Side-chain swaps in a nanobody against intraflagellar transport protein 25 homolog

The target was intraflagellar transport protein 25 homolog, part of the transport machinery of cilia. The site comprised a largely nonpolar stretch of strands, bordered by loops and a helix carrying acidic residues.

Target sequence: MRATDWCLSSAGAALVLATSSDEQHPAENVVDGSSETFWTTTGMFPQEFIIGFPKCVKISKVAIQSYLVRTLRIERSVSEDPVGFEECIEKDLEHTEGQLQKEEFPLPEFQATYLRFIIKSAFDHFVSVHRVMAEGTAENA

Starting nanobody sequence: DVQLQASGGGSVQAGGSLRLSCVASQNIFSSYYSGWYRQVPGSQRERVALIGLTFIRYAGSVEGRFTISRDNAKNSIYLQMNNLKPEDSAVYYCRAGYKDSYWGQGTQVTVSS

Modelled complex:
Amino acid sequence: MRATDWCLSSAGAALVLATSSDEQHPAENVVDGSSETFWTTTGMFPQEFIIGFPKCVKISKVAIQSYLVRTLRIERSVSEDPVGFEECIEKDLEHTEGQLQKEEFPLPEFQATYLRFIIKSAFDHFVSVHRVMAEGTAENA
Amino acid sequence: DVQLQASGGGSVQAGGSLRLSCVASQNIFSSYYSGWYRQVPGSQRERVALIGLTFIRYAGSVEGRFTISRDNAKNSIYLQMNNLKPEDSAVYYCRAGYKDSYWGQGTQVTVSS
């Protein structure tokens, strides 16, 4: 049994939407597997993005690498369309100047066709999201 | 306040092709998801295709035959429909937005056997 990071574009993950866009730091950067690229918000909070998977997958671990995020909410949907989201977790992240926030979330195994990341508030006027990860078993690939 | 106009419908023989277009009055396709839906009289609207920033999904009945695309410079999405079948006959609607849904007027597609 091998774990797959379903939040990689190489695994079929795709961006359904993002509520703001910076031409140099687009939302696609959260699924490229690199901590050096990032999505930057350009509007008022809350801000969010939605990742869609090629099929409904099982997820056993979710993680994020970000900067300046204060309150983060993660939701999932098992619907064919990106609707019917249910809360997985809401958490206040800590901020240390000059350091990325690297958080793993203590979630029981769940299924998802879509993951929704909602940044409800920030430590500044913007945040950056460098990477999101959602590990599951290769049997769901 | 966002208006969508769908066009490109018509009558074709089975095996034929049509290309639908949906033009928005303002830039709505570049940040949110959009799609094509279809409806036959007496049935609920069904999803045919969705397109997001990099996300694309099709109904199983049309996969491999239909292709959704977007041209942000023209504020438009398209549906290329190939190898049409009589069961594809319906009124086709485009949709855009996220929390607020914006719908175009329908365009009729009729496929004769």

Residues were numbered sequentially along each chain, not by an antibody scheme. All structures and binding effects described here were predicted by computation, not measured in a laboratory.

In the starting model, binder CDR2 residues Leu53, Thr54 and Phe55 formed backbone hydrogen bonds with the target strand around Leu15. Binder Tyr33 in CDR1 and Tyr98 in CDR3 rested against target Leu17, while framework Arg47 formed salt bridges with target Glu80 and Asp81.

Bearing Phe55Glu in round 1, the binder was predicted to bind far less strongly than the start. Phenylalanine had covered target Ala14, Val16, Gly52 and Tyr114, whereas the variant had no reliable pose. Burying a charge on this mostly nonpolar patch was probably costly.

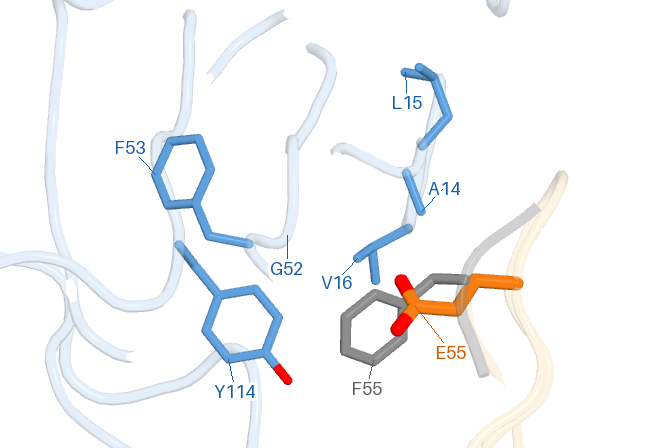
Phe55Glu, with the old side chain gray, the new one orange and target residues, including Ala14, Val16 and Tyr114, blue. In every panel, a dashed line is a polar contact in that particular model; the description keeps to bonds found in a majority of the models.

Round 2 modeled Tyr98Phe, which appeared to impair binding. The ring still lay against target Leu17, Glu48 and Ile50, but the hydrogen bonds to Glu48 and Arg116 were gone, suggesting that the hydroxyl was useful in this setting.

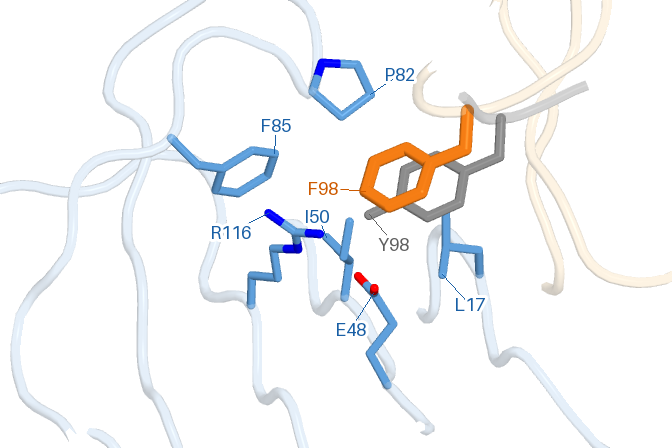
Tyr98Phe beside target Leu17, Glu48, Ile50 and Arg116.

For Arg57Tyr in round 3, predicted affinity declined steeply from the best design so far. Arginine had donated a hydrogen bond to the backbone of target Phe53, and the variant could not be placed with confidence. A rigid ring may have fitted poorly where a flexible side chain had reached.

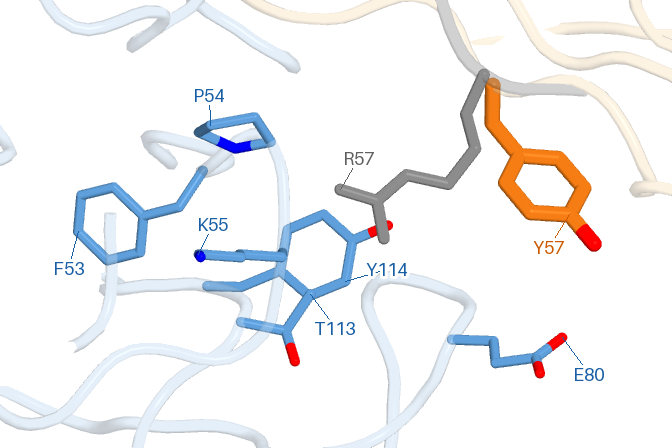
Arg57Tyr laid onto the earlier pose, near target Phe53, Pro54 and Tyr114.

With Leu50Tyr and Arg57Ile in round 4, the binder was expected to bind much more weakly. Binder Leu50 had touched target Asp81, and binder Arg57 had bonded to target Phe53. No dependable pose emerged, and neither swap could be blamed alone.

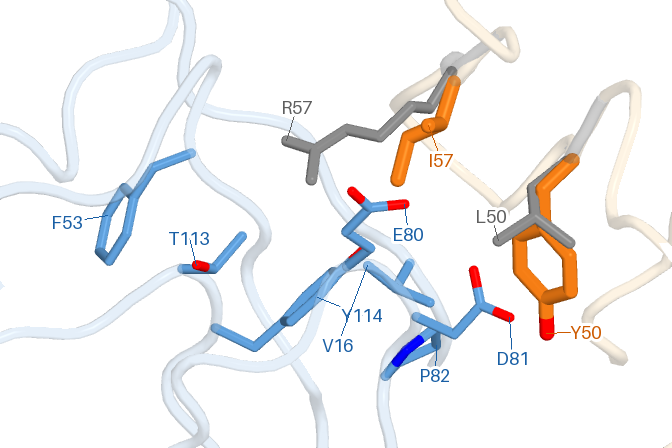
Leu50Tyr and Arg57Ile laid onto the earlier pose, near target Phe53 and Asp81.

Round 5 modeled Tyr33Glu with Tyr98Arg, which appeared to impair binding severely. Between them, the tyrosines had covered target Val16, Leu17, Ile50 and Pro82. The variant's placement was uncertain, but charged replacements plausibly suited these nonpolar residues poorly.

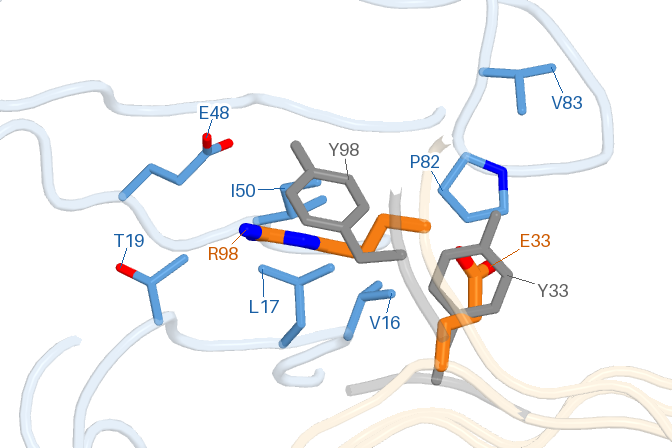
Tyr33Glu and Tyr98Arg laid onto the earlier pose, near target Val16, Leu17 and Glu48.

For Tyr32Leu with Tyr98Phe in round 6, computed affinity declined. Binder position 32 only grazed the target before and after. Binder Phe98 reached target Phe85 but again lacked the hydrogen bonds, a likely contributor given round 2.

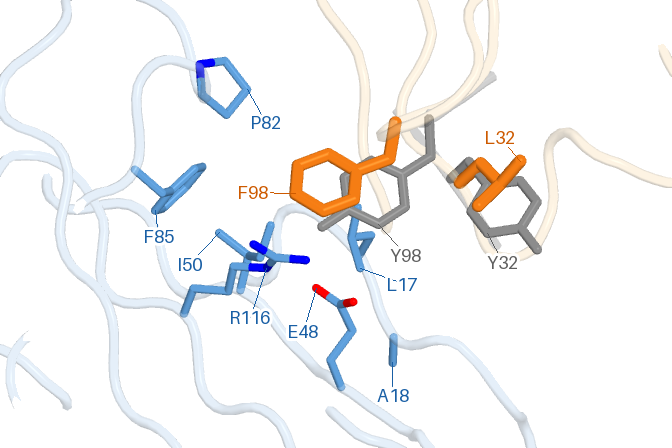
Tyr32Leu and Tyr98Phe with target Leu17, Glu48, Phe85 and Arg116.

Carrying Thr54Ile and Phe55Leu in round 7, the binder was predicted to bind less strongly. Backbone pairing survived, but isoleucine lacked threonine's side-chain bond to target Leu15, and leucine fell short of target Gly52 and Tyr114. Binder Leu53 also left target Ala18. A new hydrogen bond from binder Arg57 to target Tyr114 apparently did not compensate.

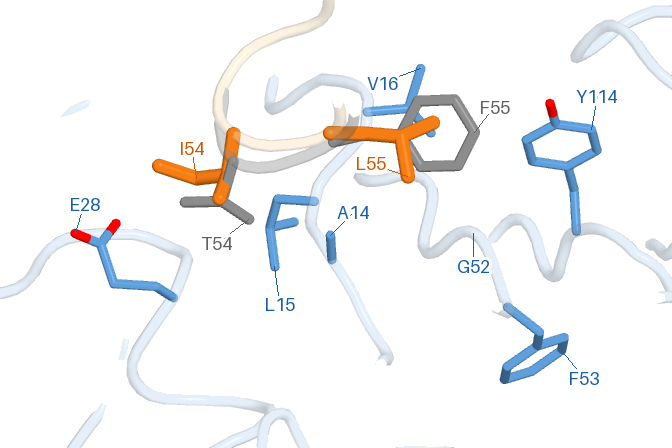
Thr54Ile and Phe55Leu with target Ala14, Leu15, Val16 and Tyr114.

Round 8 modeled Ser31Val with Tyr98Phe, and the pair appeared to weaken binding. Valine, like serine, merely brushed the target around Leu17 and Ala18, seemingly offering little to offset the hydrogen bonds lost at binder position 98.

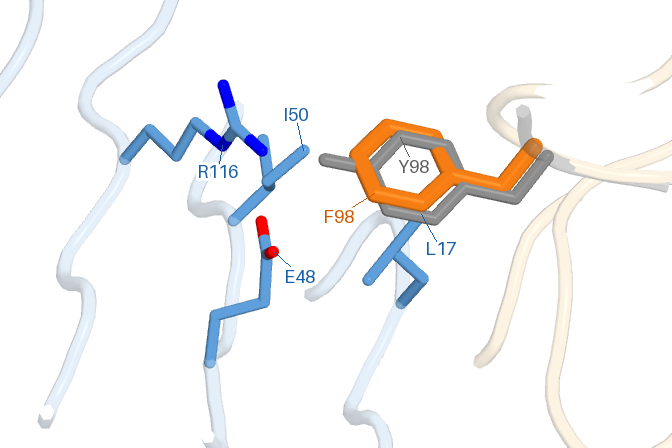
Tyr98Phe among target Leu17, Glu48, Ile50 and Arg116.

For Thr54Phe in round 9, predicted affinity fell far below the best design so far. Backbone pairing and contact with target Glu28 remained, but the hydroxyl's bond to the target Leu15 backbone disappeared, and binder Leu50 left target Asp81. The position probably favored a small hydrogen-bond donor.

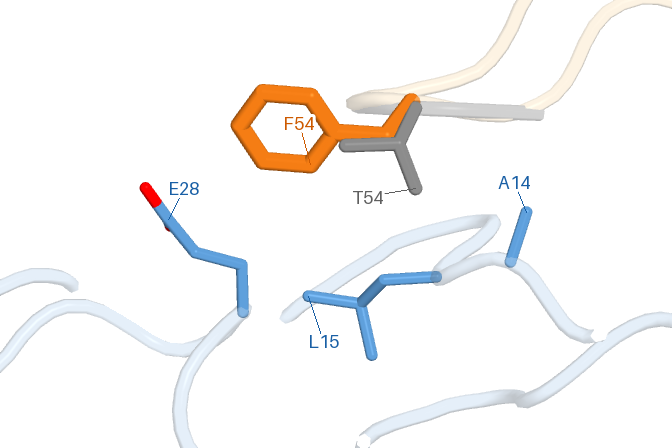
Thr54Phe beside target Ala14, Leu15 and Glu28.

Bearing Leu53Asn and Arg57Phe in round 10, the binder was expected to bind far less strongly. Leucine had rested on target Leu15, Leu17 and Ala18, and arginine had bonded to target Phe53. Either loss could have mattered, but no trustworthy pose was available to examine.

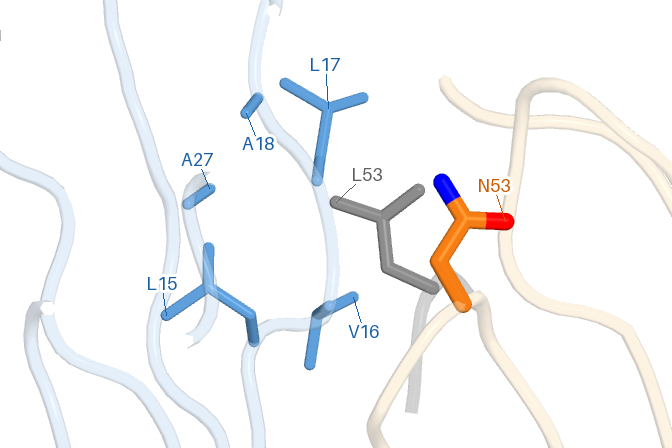
Leu53Asn near target Leu15, Leu17 and Ala18.

Round 11 modeled Ser31Gly, which appeared to leave binding essentially unaffected. Both residues only skimmed target Leu17 and Ala18, so the serine side chain probably contributed little. The swap was not kept.

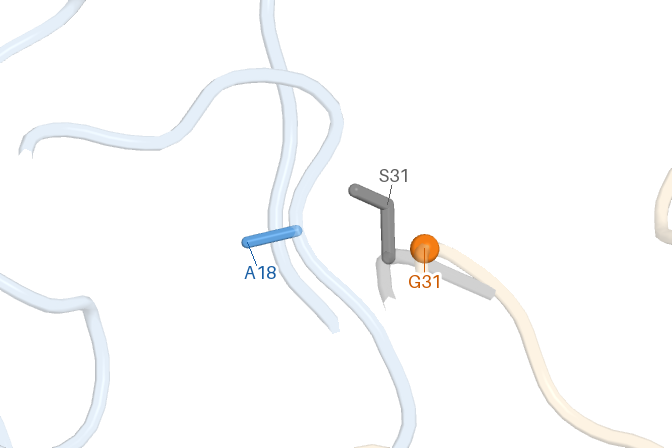
Ser31Gly beside target Ala18.

For Ser31Met with Leu53Glu in round 12, computed affinity dropped sharply. Methionine stayed peripheral. Glutamate kept the backbone bonds but lost leucine's contact with target Leu17 and Ala18, and it sat near target Glu28, where like charges probably repelled. The start remained the best design so far.

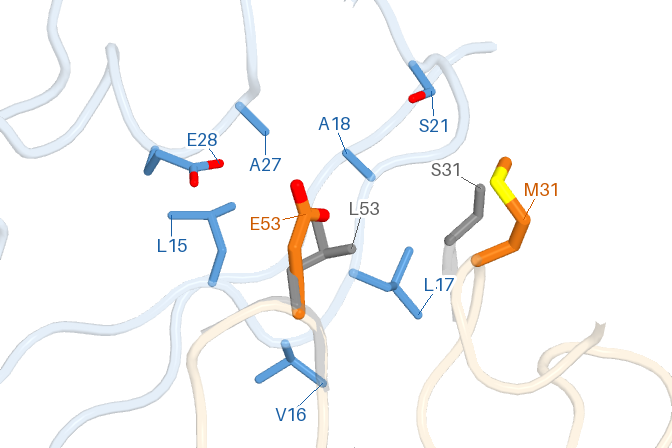
Ser31Met and Leu53Glu with target Leu15, Leu17, Ala18 and Glu28.

With Tyr33Trp in round 13, the binder was predicted to bind more strongly. Tryptophan kept contact with target Val16 and Pro82 and exchanged Leu17 for Val83, suggesting that the larger ring fitted the nonpolar part of that loop. Binder Arg95 replaced Arg47 in the salt bridge to target Asp81, while binder Leu50 and Leu53 lost contact with target Asp81 and Leu17, respectively. The swap was carried forward.

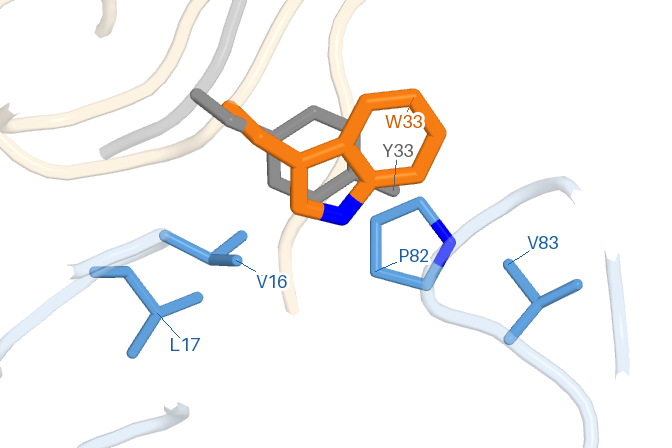
Tyr33Trp with target Val16, Leu17, Pro82 and Val83.

Round 14 modeled Leu53Gly on this new background, and it appeared to impair binding greatly. Backbone bonds to target Leu15 and Val16 persisted, and binder Arg47 gained salt bridges to target Glu80 and Asp81, but packing against target Leu15 vanished. Leucine probably supplied nonpolar cover and restrained a backbone that glycine left flexible.

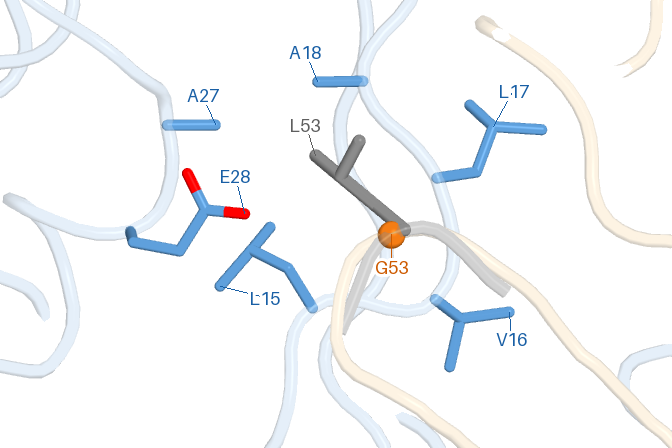
Leu53Gly beside target Leu15 and Val16.

For Tyr32His with Phe55Tyr in round 15, predicted affinity improved over the best design so far. Binder Tyr55 retained the ring's contacts and added packing against target Phe53 and a hydrogen bond to its backbone. Binder His32 only grazed target Leu17, while binder Arg47 gained salt bridges to target Glu80 and Asp81. The new hydroxyl offered a plausible explanation, although neither swap was tested alone. Both were carried forward.

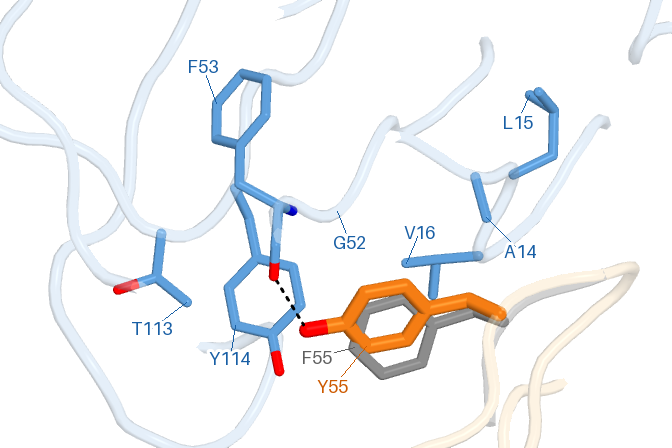
Phe55Tyr with target Ala14, Val16, Phe53 and Tyr114.

Carrying Tyr55Ser and Arg57Lys in round 16, the binder was expected to bind much less strongly. Serine gave up the ring's packing and the hydrogen bonds, scarcely reaching target Ala14. Lysine bonded to target Tyr114, whereas arginine had leaned on Pro54. Binder Tyr98 also lost target Leu17 and Glu48, and new contacts from other binder residues to target Leu17 and Ala18 seemingly fell short of replacing these losses.

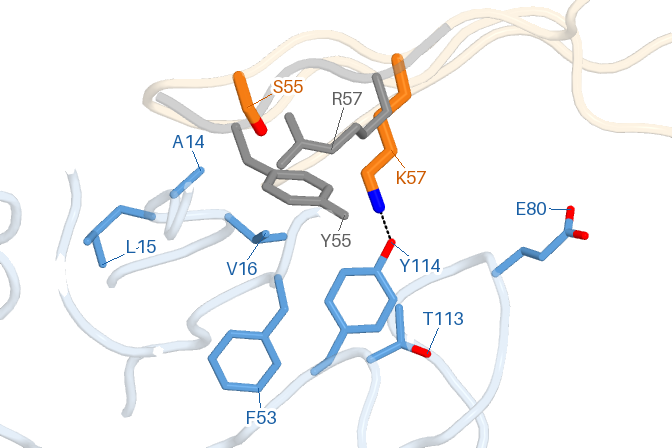
Tyr55Ser and Arg57Lys with target Ala14, Phe53 and Tyr114.

Round 17 modeled Leu53Val with Thr54Trp, which appeared to weaken binding drastically. The original residues had both bonded to target Leu15, and the variant yielded no credible pose. A shorter side chain beside a much bulkier one may have disrupted the backbone pairing.

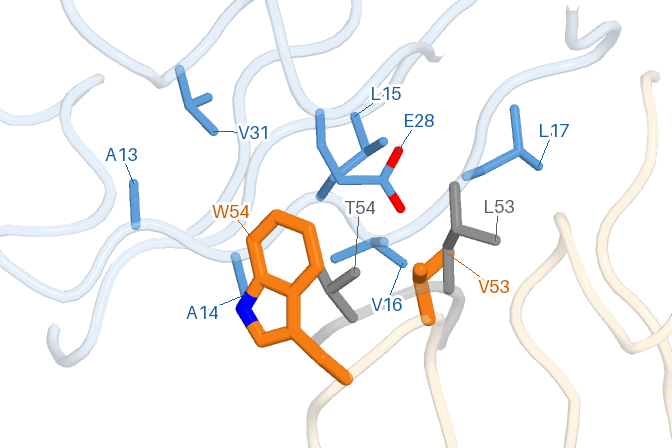
Leu53Val and Thr54Trp near target Leu15, Val16 and Glu28.

For Tyr98Phe with Ser101Asp in round 18, computed affinity showed no clear departure from the best design so far, and the pair was not kept. Phenylalanine lost the hydrogen bond to target Glu48 but added contact with Thr19, while binder position 101 made no lasting contact in either form. Binder Tyr98 no longer bonded to target Arg116 in this background, so its hydroxyl may have mattered less, though compensation by the aspartate could not be excluded.

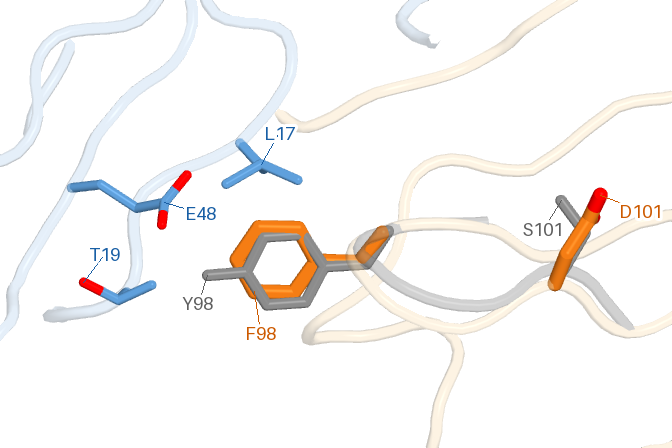
Tyr98Phe and Ser101Asp with target Leu17, Thr19 and Glu48.

The best design overall came from round 15 and carried Tyr32His, Tyr33Trp and Phe55Tyr. It was predicted to bind far better than the start, with a confidently modeled interface.

Final sequence: DVQLQASGGGSVQAGGSLRLSCVASQNIFSSHWSGWYRQVPGSQRERVALIGLTYIRYAGSVEGRFTISRDNAKNSIYLQMNNLKPEDSAVYYCRAGYKDSYWGQGTQVTVSS

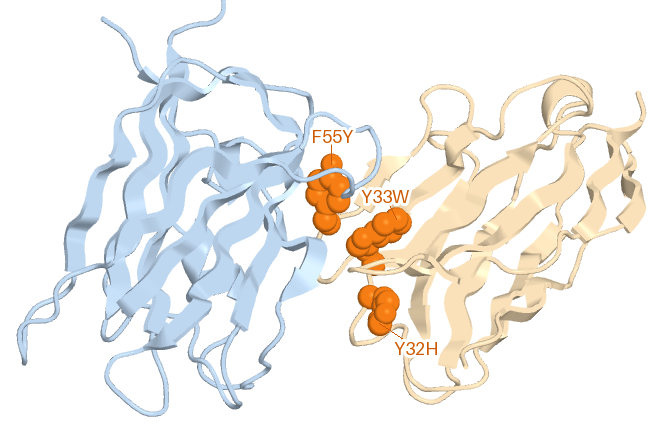
The whole final complex, with the target pale blue, the binder pale orange and the side chains that differ from the start as orange spheres.

Taken together, the predictions favored a binder whose CDR2 backbone paired with target Leu15 and Val16. That segment did best with nonpolar leucine at 53, small hydrogen-bonding threonine at 54, and an aromatic ring at 55, where tyrosine also bonded to the target Phe53 backbone. Nearby, the models preferred tryptophan at binder position 33, against target Val16, Pro82 and Val83, and arginine at binder position 57. Tyrosine was the safer choice at binder position 98, facing target Leu17 and Glu48. In the final model, binder Arg47 and Arg95 complemented the acidic target loop at Glu80 and Asp81, supported by binder Tyr37 and Leu50, although none of these was swapped alone.

The predictions disfavored acidic residues on the nonpolar patch or near target Glu28, smaller side chains at binder positions 53 and 55, and bulky rings at 54 and 57. Binder positions 31, 32 and 101 lay at the margins and showed no clear preference.